The binder covers a surface of the target, a DUF427 domain-containing protein from Actinomycetes, that is built mostly from strands. Aromatic and aliphatic side chains lie exposed there, alongside several acidic ones.

Target sequence: MRDGYVVTWHGREYDAAPDGENVRIYAPEPGDGFEEARPGRYVRVLEPGEFGDLVYVRTTCSWRGEPFIVLAEADSWLRLEYTGGRAPVAHGLGLEEFDFGVYQGWAPAHEVTDLYEHRV

Starting minibinder, 86 residues: SKLRKKFLRIQAKAVLSDSLIRNLAERLGMTEEQVISRLIDDVIRADEPGGDEVEVEGIEDEDTRILAEAAVRRLLEALRRAQRER

A model of the two together, with the target as the first chain:
Amino acid sequence: MRDGYVVTWHGREYDAAPDGENVRIYAPEPGDGFEEARPGRYVRVLEPGEFGDLVYVRTTCSWRGEPFIVLAEADSWLRLEYTGGRAPVAHGLGLEEFDFGVYQGWAPAHEVTDLYEHRV
Amino acid sequence: SKLRKKFLRIQAKAVLSDSLIRNLAERLGMTEEQVISRLIDDVIRADEPGGDEVEVEGIEDEDTRILAEAAVRRLLEALRRAQRER
């Protein structure tokens, strides 16, 4: 389950993040120009024009008959953010209001359905 | 900063609801694209060194300002999370 940027570089997709005016990519193995952030996590900065397609990948699902984005997974739990736009519904589900209009909570993974990964 | 704005435009479409953007567009008398561009500018300003809190200027209606500020905070959080992880 993914939530984040992805770029194509040298015919391969890499997880990516913004780095000022550039793009930071991540790899699980070392390579030329990559720096080790931690064991199994290598980082390289690419300049504009060095990389191909830049997209955002997110995972959506259904829980208790309502739409959500999957933000994280921990053991058998999923961190969900409500996308249905109805505050009374979010409150009725026991979700936490993280900021105005932003409702999040943990749901058991076995109660979640319709997991689908989108490219935006 | 062209690439940075591209990141933020993609992020805005991914994390902000269509109804929120449409609501802000109606309240501000702007197109949805103009709203997104404004929110991006506000995020960039808030993310600069010395930027403390989200502040959206030039909106007189309190309810509209609250919605706009929440949208800016949501984008800023998403940007910072992306920079720390993935």

All structures here are computed models, and the binding outcomes are predictions drawn from them, not measurements.

At the start, the binder's helix 1 lays L3, F7, I10 and A14 across a largely hydrophobic stretch that includes target Y5, V23, F51, L54 and Y56. Helix 4 covers target P18 and F100 and forms salt bridges to target D99 and E81. Each mutant is made from the current lead, initially this design, and compared with it.

Following I to T at position 10 and A to S at position 14, predicted binding is reduced. In helix 1, I10 rests on target Y5, L54 and Y56, while A14 meets target Y56 and makes a backbone hydrogen bond with target R58. The mutant cannot be placed reliably on the target. Hydroxyl groups may suit this greasy patch poorly, though neither change is tested alone.

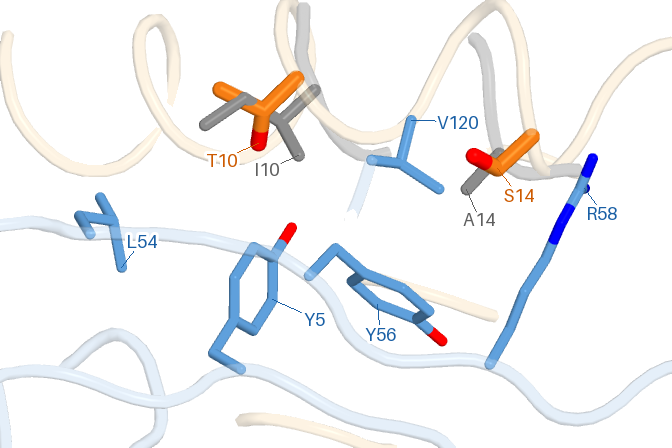
I to T at 10 and A to S at 14, overlaid on the earlier pose near target Y5, L54 and Y56, with old side chains gray, new ones orange and target residues blue. In every panel, a dashed line is a polar contact in that particular model; only those that persist from model to model count as bonds in the text.

In the presence of E to F at position 85, modelled binding appears unaffected. The glutamate, in the binder's terminal loop, only grazes target Y26 and R41, whereas the phenylalanine settles against Y26. That added contact brings no evident benefit, and the starting design remains the current lead.

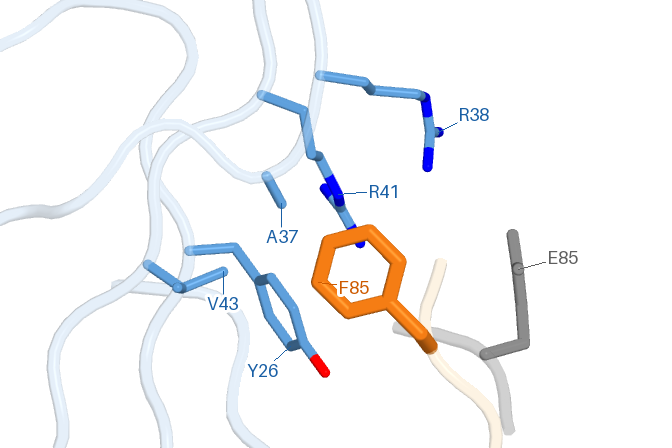
E to F at 85 near target Y26 and R41, with the old binder overlaid on the new pose.

The next mutant carries I to R at position 66 and A to K at position 78, and predicted affinity improves. Both sit in helix 4. R66 lies against target F100, which the isoleucine hardly reached, and K78 forms a salt bridge with target D3, where the alanine had no lasting partner. Elsewhere, binder I10 shifts from target Y5 to V55, binder V15 and S17 meet target Y56 and T83 respectively, and binder Q11 loses its hydrogen bond to target Y5. Longer reach and complementary charge may both help. This mutant becomes the current lead.

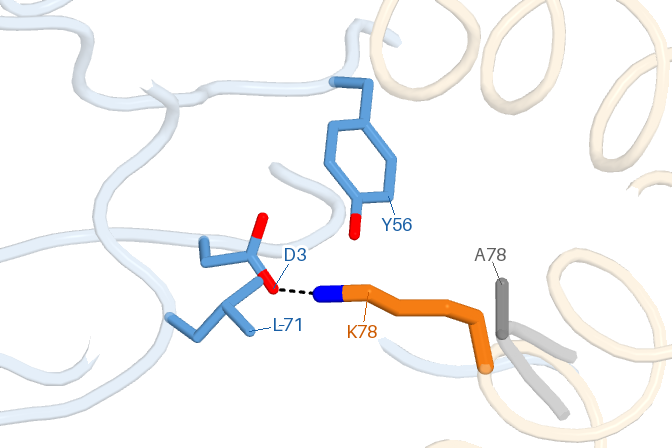
A to K at 78, with target D3, Y56 and L71.

Modelled in complex with the target, the mutant with Q to E at position 11 is seemingly a weaker binder. The helix 1 glutamine lies against target Y5 and Y56; the glutamate gives up that packing for a hydrogen bond to Y5. The cost of holding a charge beside these rings may outweigh the new bond, and Q11 stays.

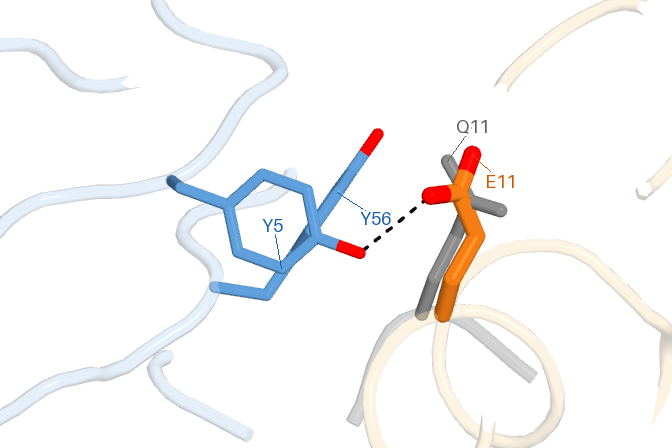
Q to E at 11, with target Y5 and Y56.

It seems from the model that the mutant with K to Y at position 78 binds less strongly than the current lead. The salt bridge to target D3 goes, and the tyrosine merely brushes target D3, Y56 and L71. Binder R81 pairs with that aspartate instead, apparently without making up the loss, which suggests that the positive charge is useful at 78 itself.

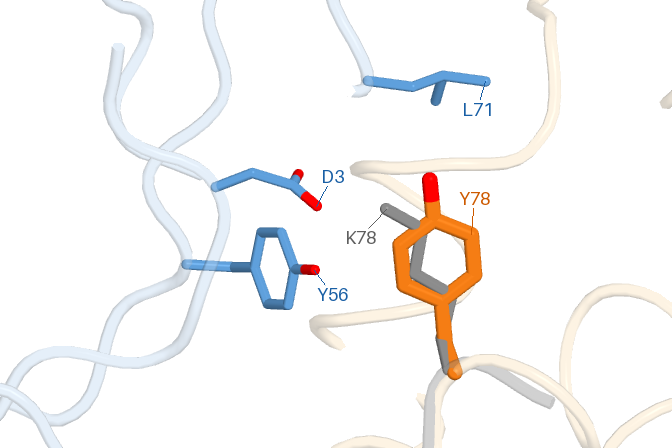
K to Y at 78, with target D3, Y56 and L71.

Summed up briefly, the prediction for A to D at position 14 with R to V at position 73 is far worse. Binder A14 fits against target Y56 and V120, and binder R73 pairs with target D99. No dependable pose emerges for the mutant. Aspartate probably crowds a charge into a small nonpolar site, and valine cannot form the salt bridge; either could be responsible.

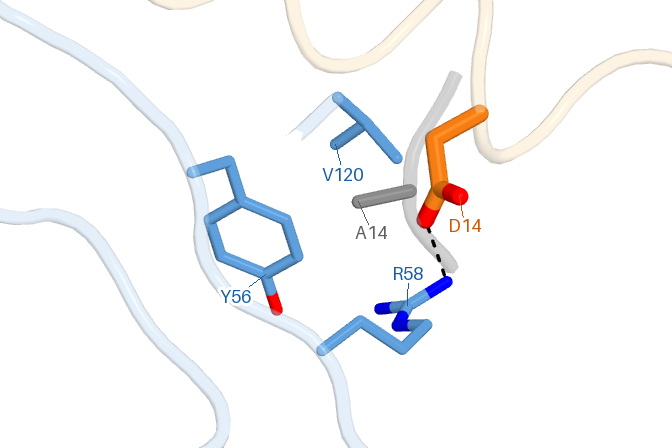
A to D at 14, with target Y56, R58 and V120.

Following R to V at position 66 and A to S at position 82, computed binding is greatly reduced. The local contacts in helix 4 do not explain this: V66 still touches target F100, and S82 keeps the backbone hydrogen bond to target R24 while adding contact with target P18. Helix 1, however, loses some packing on target V55 and Y56, so the binder may sit differently overall.

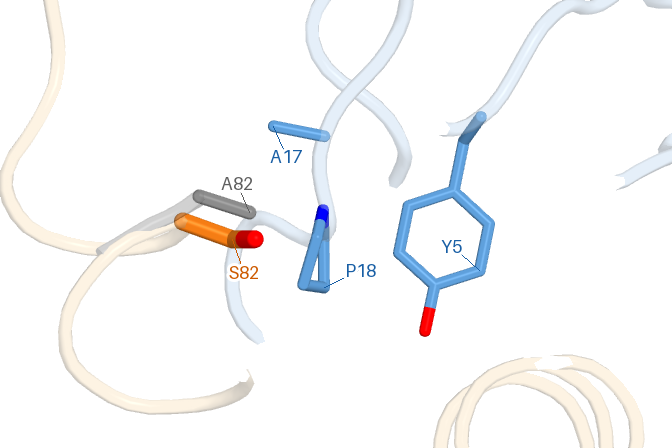
A to S at 82, with target Y5, A17 and P18.

With R to A at position 74, predicted binding appears diminished. The arginine reaches from helix 4 to form a salt bridge with target E81, while the short, neutral alanine finds no regular partner. Binder S17 and D63 also come away from target T83 and F100 respectively. The lost charge pair is the simplest explanation.

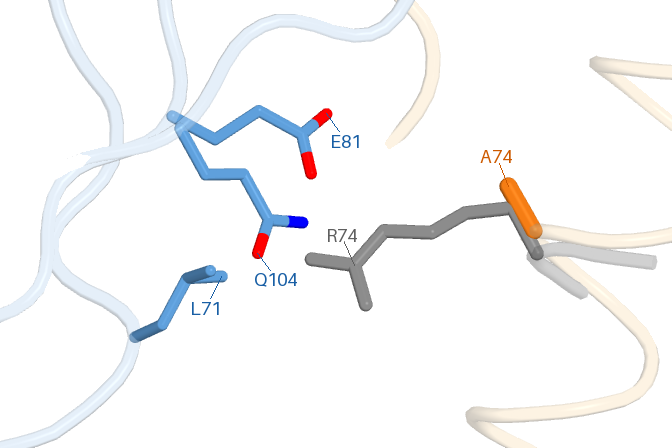
R to A at 74, with target L71, E81 and Q104.

The next mutant carries R to I at position 73 and E to D at position 85, and predicted affinity worsens sharply. In the current lead, R73 pairs with target D99 and E85 makes backbone hydrogen bonds with target R24 and Y26. The mutant's placement is too uncertain to show new contacts. Since aspartate keeps the charge at 85, and phenylalanine was tolerated there earlier, suspicion falls mainly on position 73.

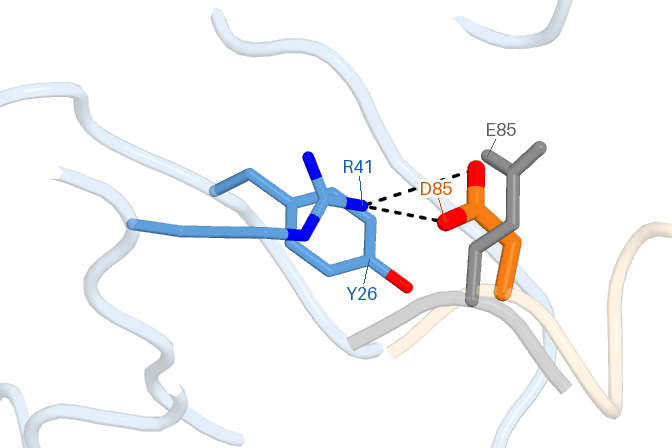
E to D at 85, with target Y26 and R41.

Modelled on the target, the mutant with Q to R at position 83 is seemingly no different as a binder. Either residue, at the end of helix 4, makes a backbone hydrogen bond with target R24, an interaction that probably depends little on the binder's side chain. The change is not kept.

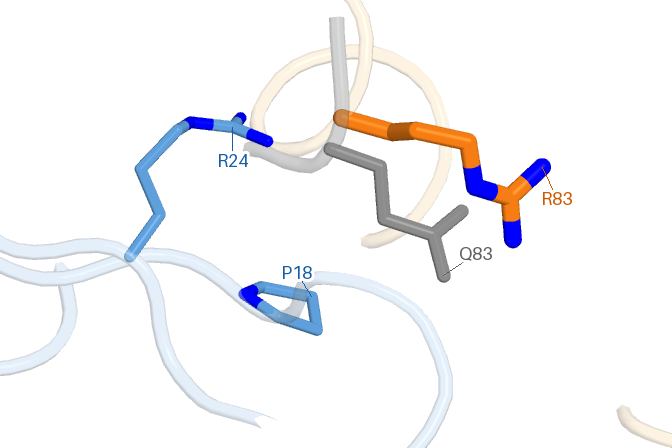
Q to R at 83, with target P18 and R24.

It seems that the mutant with R to V at position 73 and R to N at position 74 binds, by prediction, far less strongly than the current lead. Neither replacement can supply the salt bridges to target D99 and E81, and the model finds no trustworthy binding position. The drop exceeds that for alanine at 74 alone, consistent with both arginines helping to anchor helix 4.

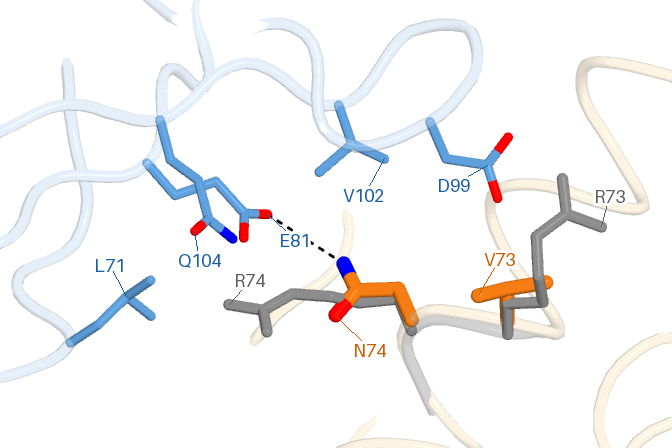
R to V at 73 and R to N at 74, with target E81, D99 and Q104.

Put briefly, the computed verdict on F to M at position 7 is far better. This helix 1 residue sits among target Y5, P18, V23 and L54. Methionine keeps those contacts and the backbone hydrogen bond to Y5, giving up only target A17. Binder L3, I10 and A82 gain contacts with target P48, Y5 and P18 respectively. A flexible hydrophobic chain may fit this pocket more easily than a rigid ring, letting its neighbours settle. This mutant becomes the current lead.

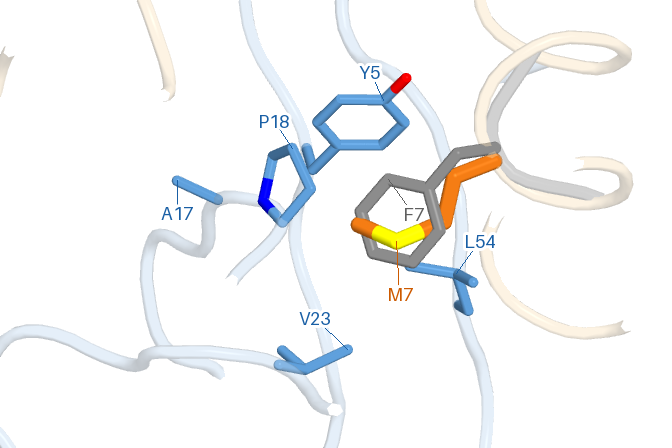
F to M at 7, with target Y5, A17, P18, V23 and L54.

Following L to F at position 3 and R to E at position 73, expected binding is much reduced. Early in helix 1, the phenylalanine keeps the leucine's contacts with target P48 and F51 but exchanges target N22 and V23 for L54, and binder K6 and I10 lose packing. Binder E73 puts a negative charge beside target D99, its former salt bridge partner. Repulsion is a likely cause, though the bulkier ring may contribute.

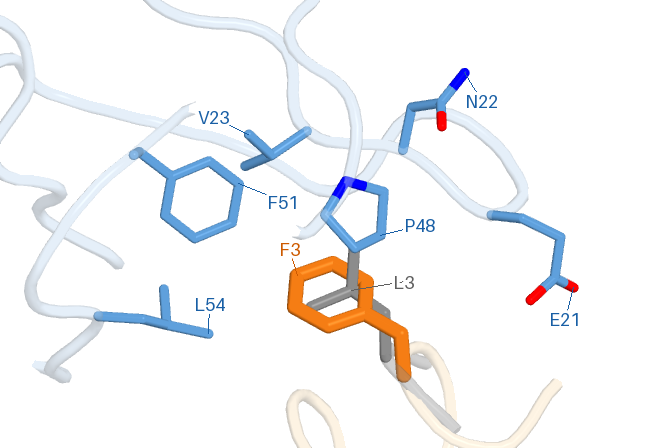
L to F at 3, with target N22, V23, P48, F51 and L54.

In the presence of R to Y at position 66, modelled binding appears greatly diminished. The arginine lies against target F100, but the tyrosine holds no stable contact with the target. Helix 1 also loses some contact with target Y5, V23 and V55. Arginine's long, positively charged side chain may suit the F100 ring better than the aromatic or branched residues tried here.

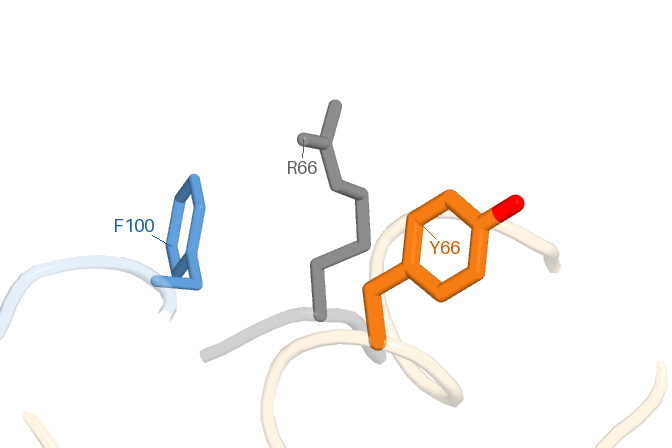
R to Y at 66, with target F100.

The next mutant carries Q to N at position 83, and predicted affinity is maintained. In the current lead the glutamine only skims target R24, and the shorter asparagine is similarly loose against target P18 and R24. The side chain appears to matter little, and Q83 stays.

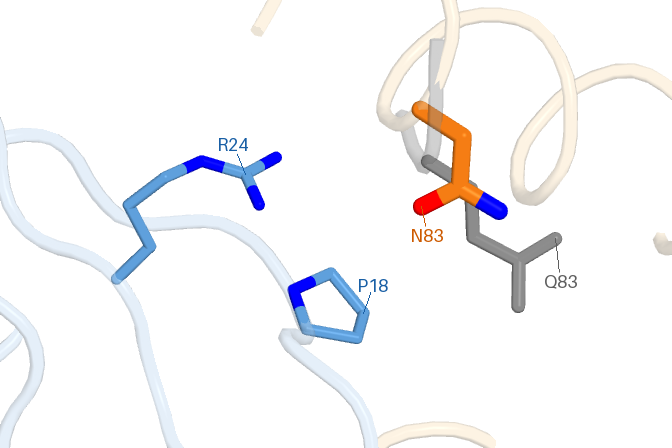
Q to N at 83, with target P18 and R24.

Modelled in the complex, the mutant with I to A at position 40 is seemingly a stronger binder. The position lies in helix 3, and neither residue has a persistent target contact. Elsewhere, binder R4 gains contact with target G20 and binder I10 leaves target Y5. These contacts do not explain the gain, which may arise indirectly from how the binder's helices pack together. The change is kept.

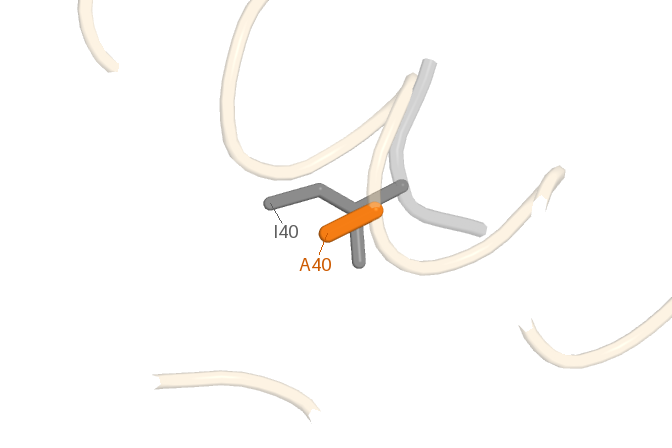
I to A at 40, with no target residue near enough to be drawn.

This last mutant is the best design overall, predicted to bind far better than the start through a well-defined interface. It carries F to M at 7, I to A at 40, I to R at 66 and A to K at 78.

Final sequence: SKLRKKMLRIQAKAVLSDSLIRNLAERLGMTEEQVISRLADDVIRADEPGGDEVEVEGIEDEDTRRLAEAAVRRLLEKLRRAQRER

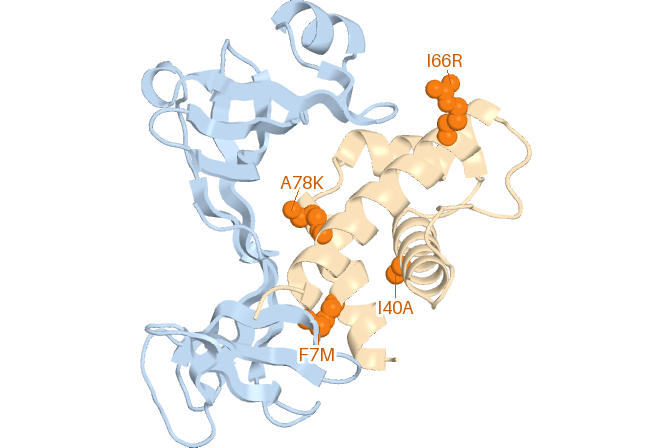
The whole final complex, with the target pale blue, the binder pale orange and side chains that differ from the start as orange spheres.

The predictions favor a binder that combines hydrophobic packing from helix 1 with positive charges from helix 4. In helix 1, that means flexible methionine over phenylalanine at 7 and neutral glutamine over glutamate at 11. Leucine at 3, isoleucine at 10 and a small alanine at 14 also look worth keeping, although they are changed only in pairs. In helix 4, binder R73, R74 and K78 match target D99, E81 and D3 respectively, and binder R66 lies against target F100. Every mutant lacking R73 fares far worse, though each has a second change. Away from the interface, alanine is favored over isoleucine at binder position 40, while single changes at 83 and 85 make little difference. The predictions argue against putting acidic or hydroxyl side chains on the target's Y5 and Y56 patch, replacing binder R66 or K78 with tyrosine, and removing or reversing the charges that face the target's acidic residues.